# Antibody Fv replacements at a strand edge of Cellulomonas thioredoxin

A leucine on a strand of Cellulomonas thioredoxin, flanked by glutamates, offered the starting antibody Fv both a nonpolar side chain and backbone groups for hydrogen bonding. All structures, and all gains, losses and ties in binding reported here, were computed rather than measured.

Target sequence: MSTVDVTDLTFEHEVLRSDLPVVVDFWAEWCGPCRLVSPVIEELSEEYAGRVKFVKVDTEENPGLREDMRVQSIPYLAFFTGGELENGLIGARPKAVIKEAVEELLAARETQSGS

Starting Fv: VH: QVQLVQSGSELKKPGASVKVSCKASGYTSISNRINWVRQAPGQGLEWMGWISMVTGEPTYAQGFTGRFVFSLDTSVSTAYLQISSLKAEDTAVYYCARFSFGQLPSPDTERQGGVWGQGTTVTVSS VL: DIQMTQSPSTLSASVGDRVTITCRASQSVTKRLAWYQQKPGKAPKLLIYKATNLQSGVPSRFSGSGSGTEFTLTISSLQPDDFATYYCQQYGRLPYTFGQGTKLEIK

Predicted starting complex, target first:
Amino acid sequence: MSTVDVTDLTFEHEVLRSDLPVVVDFWAEWCGPCRLVSPVIEELSEEYAGRVKFVKVDTEENPGLREDMRVQSIPYLAFFTGGELENGLIGARPKAVIKEAVEELLAARETQSGS
Amino acid sequence: QVQLVQSGSELKKPGASVKVSCKASGYTSISNRINWVRQAPGQGLEWMGWISMVTGEPTYAQGFTGRFVFSLDTSVSTAYLQISSLKAEDTAVYYCARFSFGQLPSPDTERQGGVWGQGTTVTVSS
Amino acid sequence: DIQMTQSPSTLSASVGDRVTITCRASQSVTKRLAWYQQKPGKAPKLLIYKATNLQSGVPSRFSGSGSGTEFTLTISSLQPDDFATYYCQQYGRLPYTFGQGTKLEIK
Repeated sequence: MSTVDVTDLTFEHEVLRSDLPVVVDFWAEWCGPCRLVSPVIEELSEEYAGRVKFVKVDTEENPGLREDMRVQSIPYLAFFTGGELENGLIGARPKAVIKEAVEELLAARETQSGS
Repeated sequence: QVQLVQSGSELKKPGASVKVSCKASGYTSISNRINWVRQAPGQGLEWMGWISMVTGEPTYAQGFTGRFVFSLDTSVSTAYLQISSLKAEDTAVYYCARFSFGQLPSPDTERQGGVWGQGTTVTVSS
Repeated sequence: DIQMTQSPSTLSASVGDRVTITCRASQSVTKRLAWYQQKPGKAPKLLIYKATNLQSGVPSRFSGSGSGTEFTLTISSLQPDDFATYYCQQYGRLPYTFGQGTKLEIK
């Protein structure tokens, strides 16, 4: 499954109320390093289809989320389970680092799903 | 700024009920679980569970699945702990807390994680 | 459930001493470990989160180390204000669990 664009209006439904763990990619068109991360996020969205939801938030179009999430630097990846922010990665990171964070998010599902 | 302000201390008789409140100020999109922690006199800290401010769904630790009820009133950003059929062994300080500790490399760790209410002493005696 | 075992249970030390408190987890909690200070009649105060990160406003004489199953809290030069009980807490797996506490007494 490819990534889903999320806005200030859809964030609660798409991220906080998701039945799956969610990875949120905060980006902007002017952000050079964000262009390195986008293809990795697309690859991972396909690799983890049905297990992890990958969404993108354009920080220029969604200033509410930028402020609420206190996004001070992009690219920024935010990791959610059960409506709670569990982890974050700042900057353009290699696929292996991002994938390791995804695997940690899945392993922590006992704290979310086993309740 | 996230702050947790709890209701005042309670003196109760066995068999009564008590409802402790925990008002959350500075609500955000990133930290939405209110944890409840018990500390009996002279004892350590014991996690009781949490309630999600987003979904209203409670999660209870195994020993707290009976007489202990978490609830939520979103209109006033307040979580509640209700204890029914009070026993002497329920005498404790009850804390609400947020545990979203600094997973973010951002300043919200100063405002979100590791925040505790001041505690509510519940005393159960004849 | 992940058991958290602190040592020592009680520690006596003098102002200026370097103090180390340890916390062992029965299973790996990665770096999802916090340290708290609690004074009588008060709520726990967060000192360290994510095993090594100093909470804002906490004096730099406090530090944390470790990952996985073994963790330490160090006070590099003990001050009179540091008399308290210290707890570790894992938040990596449900149920969240605390160590039994270490009471630090100043000689």

Numbering runs sequentially along each chain. Initially, heavy-chain CDR-H1 lay against target Gly83 to Glu86, including that leucine, Leu85. CDR-H2 met target Leu16 and Arg17, and CDR-H3 reached target Arg70, Gln72 and Ile90. Each mutant was compared with the parent sequence, meaning the best design up to that point.

## 1. Heavy-chain positions 30, 54 and 104

The first mutant combined heavy-chain Ile30→Thr, Val54→Ile and Leu104→Ile. Ile30 had packed against target Met69 and Leu85, Val54 had rested on target Leu16 and Arg17, and Leu104 had only grazed target Tyr76, Leu85 and Gly88. The predicted classification was affinity-enhancing, and all three replacements were retained.

Thr30 and Ile54 kept their predecessors' contacts, including backbone hydrogen bonds to target Leu85 and Arg17, respectively. Ile104 settled against target Arg70, and heavy-chain Pro105 gained a backbone hydrogen bond with target Gln72. CDR-H3 may have been better seated, although no replacement could be credited individually.

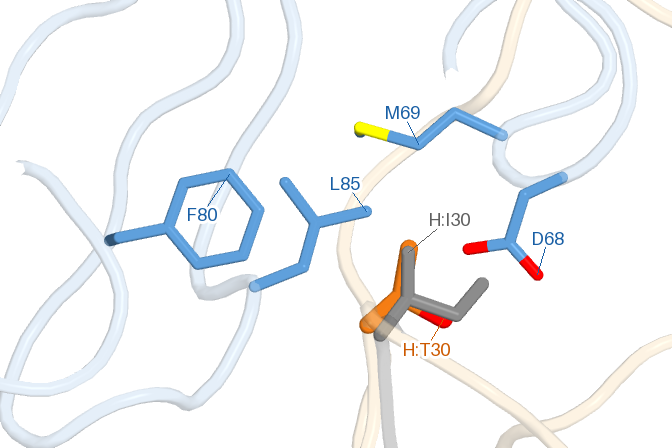
Heavy-chain Ile30→Thr beside target Asp68, Met69, Phe80 and Leu85, with the old side chain gray, the new one orange and target residues blue. Dashes in these pictures mark polar contacts in a single prediction; the description keeps to bonds found in a majority of the models.

## 2. Heavy-chain positions 99 and 101, light-chain position 32

Heavy-chain Phe99→Ser and Phe101→Asp were paired with light-chain Arg32→Gly. The phenylalanines had brushed target Glu84 and Leu85, respectively, and the arginine had lain loosely near target Glu86, Asn87, Glu104 and Leu105. The modelled grip on the target loosened greatly, and the mutant was discarded.

No reliable binding pose emerged. The aromatic rings may have supported CDR-H3, and exchanging a positive charge for a negative one near target glutamates was plausibly unfavorable.

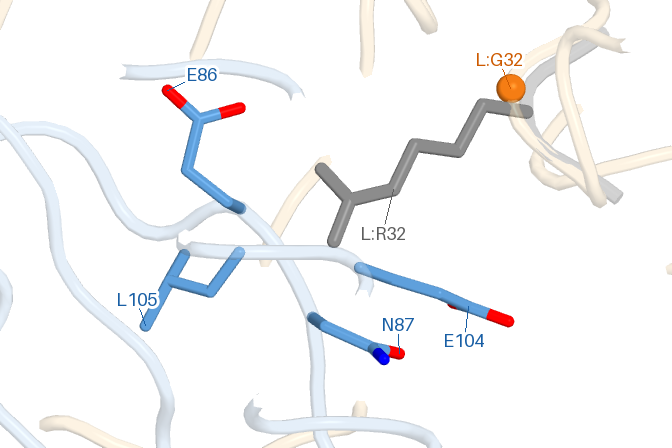
Light-chain Arg32→Gly, overlaid on the parent pose, with target Glu86, Asn87, Glu104 and Leu105.

## 3. Light-chain position 92

Light-chain Gly92→Tyr placed a ring in CDR-L3, where glycine had scarcely reached target Ala108. The predicted effect on binding was positive, and Tyr92 entered the parent sequence.

The tyrosine packed against target Glu104, Ala107 and Ala108 and formed a backbone hydrogen bond with target Arg109. Light-chain Thr30 also bonded to target Glu104. Covering this alanine-rich surface probably outweighed the packing lost at target Gln112.

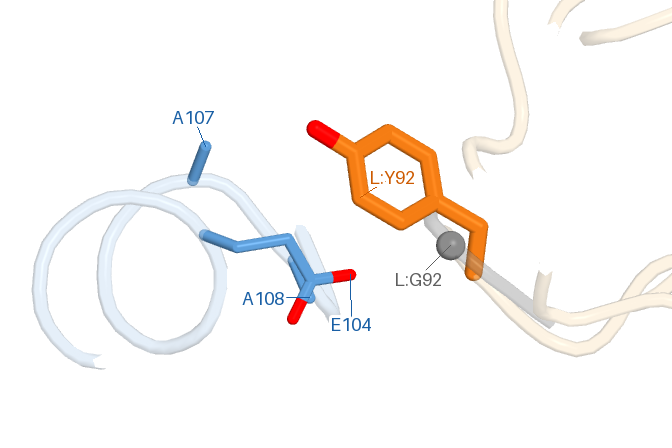
Light-chain Gly92→Tyr with target Glu104, Ala107 and Ala108.

## 4. Heavy-chain position 30

Heavy-chain Thr30→Ile was examined alone, restoring the original residue where threonine had touched target Met69 and Leu85. Predicted binding was sharply diminished, so Thr30 stayed.

Isoleucine made the same contacts, which therefore did not explain the loss. Elsewhere, heavy-chain Gly102 lost its backbone hydrogen bond with target Leu85, and heavy-chain Gln103 left target Ile90. The smaller threonine may have let the neighboring loop sit closer.

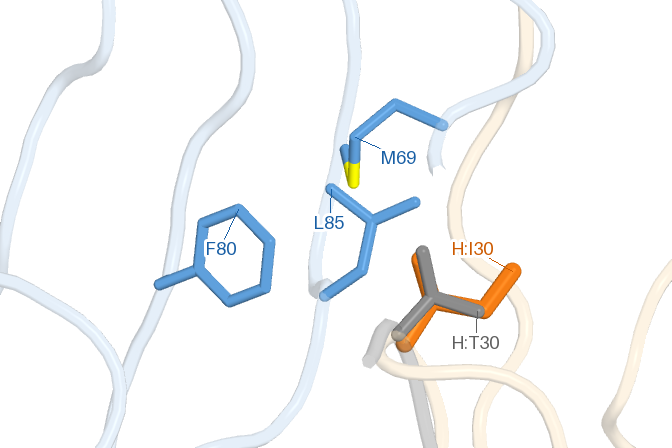
Heavy-chain Thr30→Ile with target Met69, Phe80 and Leu85.

## 5. Heavy-chain position 103

Heavy-chain Gln103→Glu put a charge on a CDR-H3 residue that had packed against target Gly88 and Ile90 and bonded through its backbone to target Tyr76. The mutant was classified as strongly affinity-reducing in the prediction and was dropped.

The backbone bond survived, but the packing disappeared, as did that of heavy-chain Ile104 on target Leu85 and Pro105 on target Val71. In this loop arrangement, a carboxylate was probably harder to hold against nonpolar surface than an amide.

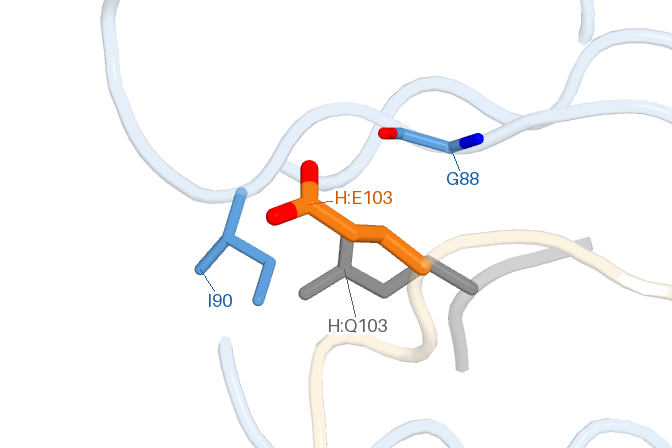
Heavy-chain Gln103→Glu with target Gly88 and Ile90.

## 6. Heavy-chain positions 33, 102 and 104

This mutant carried heavy-chain Arg33→Tyr, Gly102→His and Ile104→Met. Arg33 had packed against and hydrogen-bonded to target Gly82 and Glu84, Gly102 had paired with the target Leu85 backbone, and Ile104 had touched target Arg70 and Leu85. The computed grip slackened severely, and the parent sequence was kept.

The complex could not be modelled with confidence. Removing arginine from an acidic stretch, or crowding the strand with histidine, could each have contributed.

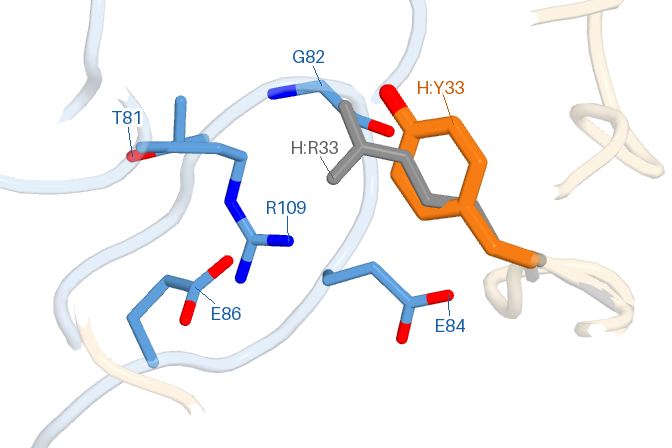
Heavy-chain Arg33→Tyr, overlaid on the parent pose, with target Thr81, Gly82, Glu84, Glu86 and Arg109.

## 7. Heavy-chain position 29, light-chain position 94

Heavy-chain Ser29→Leu accompanied light-chain Leu94→Arg. The serine had hydrogen-bonded to target Asp68, and the leucine had rested on target Glu110. The expected effect on binding was strongly negative, and neither replacement was adopted.

Leu29 packed against target Phe11, Asp68 and Met69, while Arg94 engaged target Gln112. However, heavy-chain Ser100 and Gly102 both lost hydrogen bonds to the target Leu85 backbone. The new peripheral contacts apparently did not compensate, and either replacement could have been responsible.

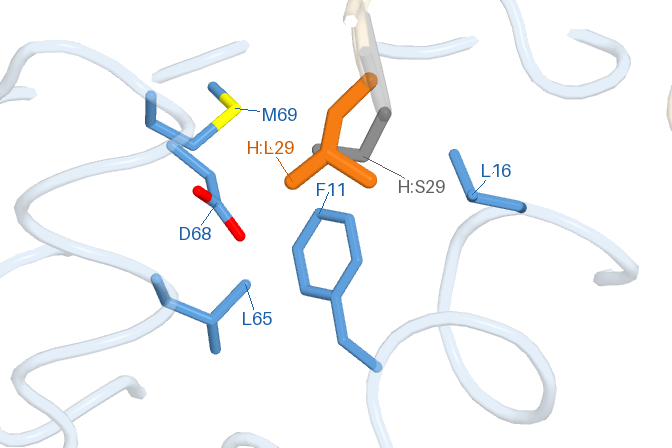
Heavy-chain Ser29→Leu with target Phe11, Leu16, Leu65, Asp68 and Met69.

## 8. Heavy-chain positions 29 and 102

Heavy-chain Ser29→Tyr and Gly102→Ala were examined together, at residues that had hydrogen-bonded to target Asp68 and Leu85, respectively. Binding was predicted to be enhanced, and both replacements were carried forward.

Tyr29 spread across target Phe11, Leu65, Asp68 and Met69, reaching Leu65 as leucine had not. Ala102 exchanged the backbone bond for packing on target Leu85 and Asn87. Fuller coverage of the hydrophobic helical patch and a methyl group fitting against the strand were both plausible sources of the gain.

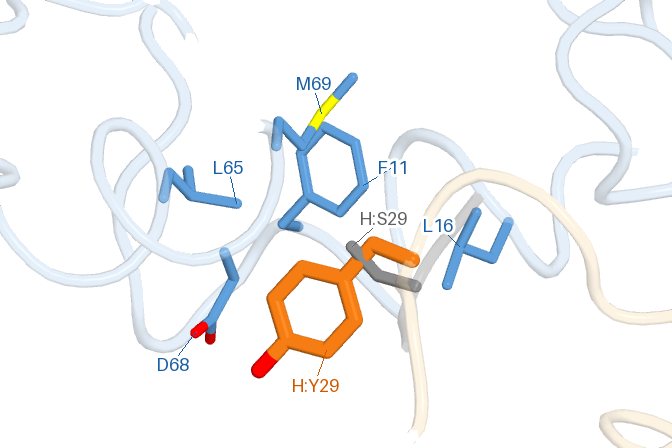
Heavy-chain Ser29→Tyr with target Phe11, Leu16, Leu65, Asp68 and Met69.

## 9. Heavy-chain positions 30 and 32, light-chain position 92

Heavy-chain Thr30→Met and Asn32→Asp were combined with light-chain Tyr92→Val. Thr30 had contacted target Met69 and Leu85, Asn32 had hydrogen-bonded to target Gly83 and Glu84, and Tyr92 by then lay on target Thr111. The computed classification was markedly affinity-reducing, leaving the parent sequence unchanged.

Met30 packed on target Phe11 instead, while heavy-chain Tyr29 lost both Phe11 and Leu65. Asp32 lacked the asparagine's hydrogen bonds and brought negative charge close to target Glu84. Val92 hardly reached the target. Displacement, repulsion and lost packing may all have mattered.

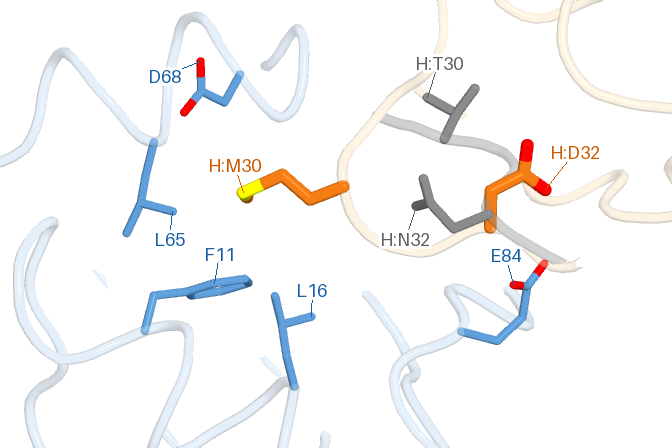
Heavy-chain Thr30→Met and Asn32→Asp, with the parent overlaid on the mutant pose, beside target Phe11, Leu16, Leu65, Asp68 and Glu84.

## 10. Heavy-chain positions 30 and 99

Heavy-chain Thr30→Asn was made with Phe99→Tyr. Thr30 had both packed against and paired with target Leu85, whereas Phe99 had only skimmed target Glu84. The predicted grip loosened, and the mutant was set aside.

Asn30 still touched target Met69 and Leu85 but lacked the backbone hydrogen bond, and Tyr99 remained marginal. Heavy-chain Ser31 and Ser100 also lost contacts with target Glu84, suggesting poorer alignment along the strand.

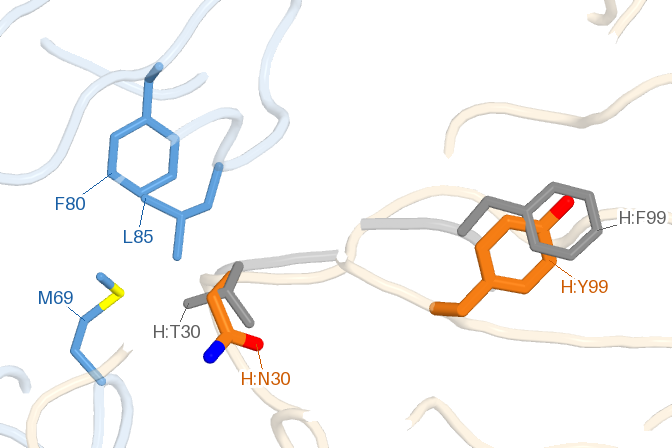
Heavy-chain Thr30→Asn and Phe99→Tyr, shown with target Met69, Phe80 and Leu85.

## 11. Heavy-chain positions 104, 106 and 107

CDR-H3 received heavy-chain Ile104→Trp, Ser106→Gln and Pro107→Gln. Ile104 had packed on target Arg70, Ser106 on target Arg70 and Gln72, and Pro107 had just reached Gln72. The modelled effect on binding was negative, and none was retained.

Trp104 packed against target Met69, Tyr76 and Leu85 and bonded to the Met69 backbone. Gln106 kept only Arg70, and Gln107 made no stable contact. Heavy-chain Thr30 lost target Met69, and Pro105 lost its backbone bond with target Gln72. The bulky indole may have gained its contacts at its neighbors' expense.

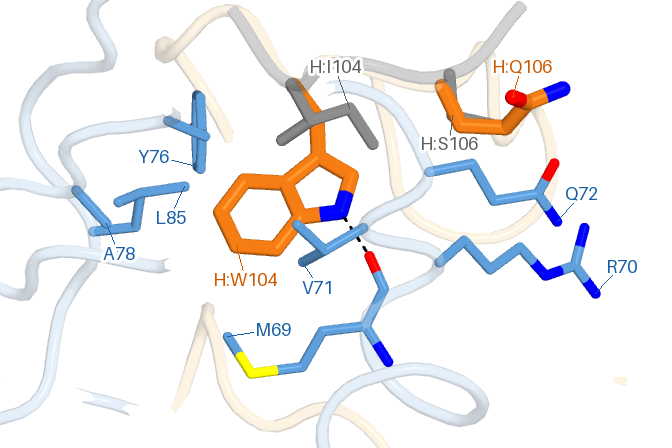
Heavy-chain Ile104→Trp and Ser106→Gln with target Met69, Arg70, Val71, Gln72, Tyr76, Ala78 and Leu85.

## 12. Heavy-chain position 110

Heavy-chain Glu110→Asn was examined at a residue in faint contact with target Arg70. Predicted binding was essentially unaffected, and Glu110 was kept.

Asn110 packed against Arg70, and light-chain Tyr92 gained a backbone hydrogen bond to target Gln112. These additions may have balanced the loss of charge attraction, or the position may have contributed little.

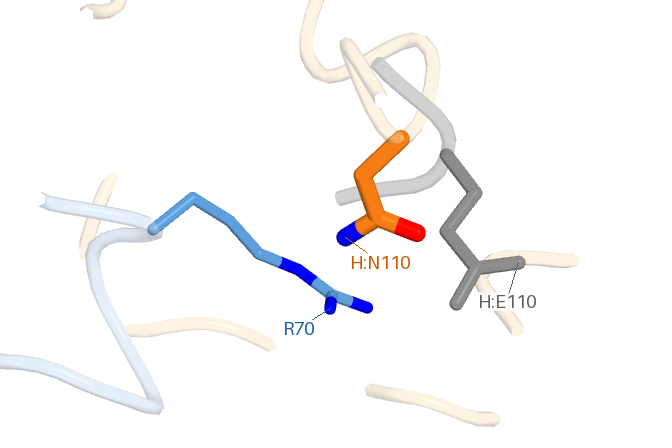
Heavy-chain Glu110→Asn with target Arg70.

## 13. Heavy-chain position 101, light-chain position 92

Heavy-chain Phe101→Gly was paired with light-chain Tyr92→Arg. Phe101 had lightly touched target Leu85 and Glu86, while Tyr92 had packed against and bonded to target Thr111. The predicted classification was severely affinity-reducing, and the parent sequence stood.

No dependable pose was obtained. Both mutants lacking Phe101 behaved this way, consistent with a role in shaping the loop, although each carried other replacements.

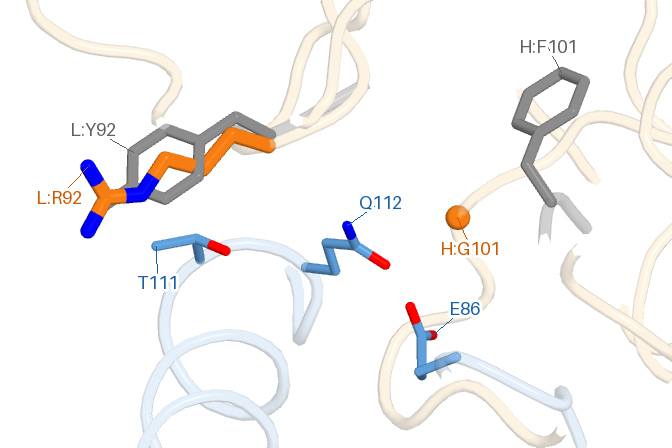
Light-chain Tyr92→Arg and heavy-chain Phe101→Gly, overlaid on the parent pose, with target Glu86, Thr111 and Gln112.

## 14. Heavy-chain positions 103, 107 and 111

This mutant combined heavy-chain Gln103→Glu, Pro107→Ile and Arg111→Val. Gln103 by then made only its backbone bond to target Tyr76, Pro107 grazed target Gln72, and Arg111 lay against the like-charged target Arg70. The modelled grip tightened, and the mutant became the parent sequence.

Glu103 kept the backbone bond, Ile107 remained peripheral, and Val111 made no persistent contact. Heavy-chain Pro105 and Ser106 gained backbone hydrogen bonds with target Ser73 and Arg70, respectively, and Ile104 regained target Leu85. Relief of repulsion between the arginines was a likely contributor, though not isolated. Unlike in mutant 5, position 103 had no packing to lose, which may explain why glutamate was tolerated.

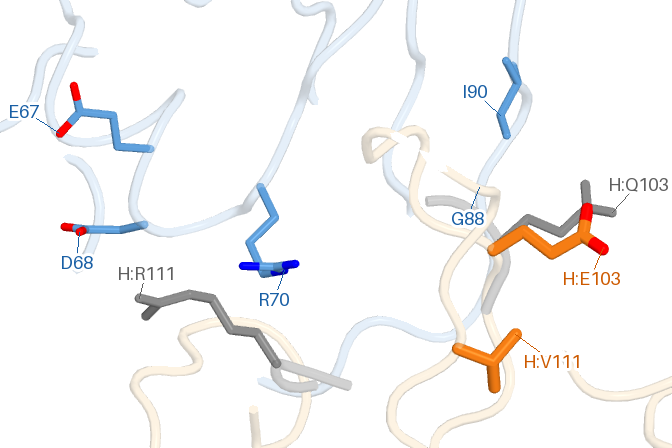
Heavy-chain Gln103→Glu and Arg111→Val with target Glu67, Asp68, Arg70, Gly88 and Ile90.

## 15. Heavy-chain positions 100 and 103, light-chain position 92

Heavy-chain Ser100→Asp and Glu103→Ala were combined with light-chain Tyr92→Phe. Ser100 had packed on target Glu84 and bonded to the target Leu85 backbone, Glu103 had bonded to target Tyr76, and Tyr92 had engaged target Thr111. The predicted effect was strongly negative, and the mutant was not kept.

Ala103 and Phe92 preserved those contacts, but Asp100 disengaged, and the backbone bonds to target Ser73 and Arg70 disappeared. A carboxylate beside target Glu84 was the most plausible cause, although it was not tested alone.

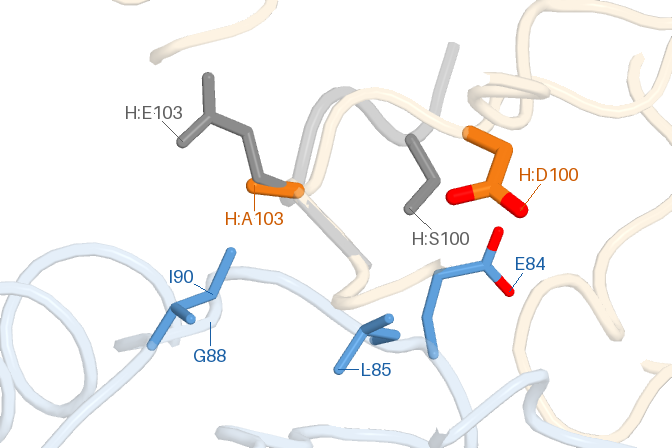
Heavy-chain Glu103→Ala and Ser100→Asp with target Glu84, Leu85, Gly88 and Ile90.

## The final design and the preferences of the site

Mutant 14 was the best design, with a confidently modelled interface and far stronger predicted binding than the starting Fv.

Final sequence: VH: QVQLVQSGSELKKPGASVKVSCKASGYTYTSNRINWVRQAPGQGLEWMGWISMITGEPTYAQGFTGRFVFSLDTSVSTAYLQISSLKAEDTAVYYCARFSFAEIPSIDTEVQGGVWGQGTTVTVSS VL: DIQMTQSPSTLSASVGDRVTITCRASQSVTKRLAWYQQKPGKAPKLLIYKATNLQSGVPSRFSGSGSGTEFTLTISSLQPDDFATYYCQQYYRLPYTFGQGTKLEIK

It differed from the start by heavy-chain Tyr29, Thr30, Ile54, Ala102, Glu103, Ile104, Ile107 and Val111, and by light-chain Tyr92.

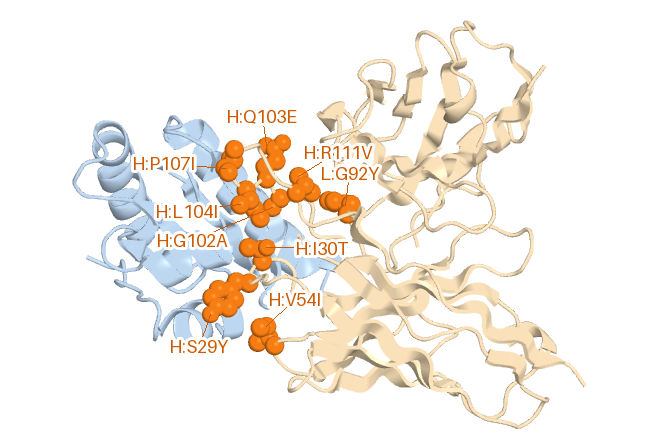
The final complex, with the target pale blue, the binder pale orange and side chains that differ from the start as orange spheres.

Along target Gly83 to Asn87, the predictions favored compact heavy-chain residues that packed closely or hydrogen-bonded to the strand: Thr30, Asn32, Ser100 and Ala102. Heavy-chain Arg33 supplied a salt bridge to target Glu86. Threonine over isoleucine at position 30 was a preference established in isolation, as was tyrosine over glycine at light-chain position 92, which finally rested on target Thr111.

Around the strand, the favored designs placed heavy-chain Tyr29 on target Phe11, Leu65 and Met69, Ile54 on target Leu16 and Arg17, and Ile104 between target Arg70 and Leu85. Heavy-chain Pro105 and Ser106 bonded to the backbone of the target loop from Arg70 to Ser73.

The predictions disfavored, mostly on evidence from combined replacements, aspartate beside target Glu84, arginine against target Arg70, larger side chains at heavy-chain positions 30 and 104, and removal of heavy-chain Phe101. They also argued against adding charge at heavy-chain position 103 while it packed on target Ile90, and against gaining new contacts at the cost of the existing backbone pairing.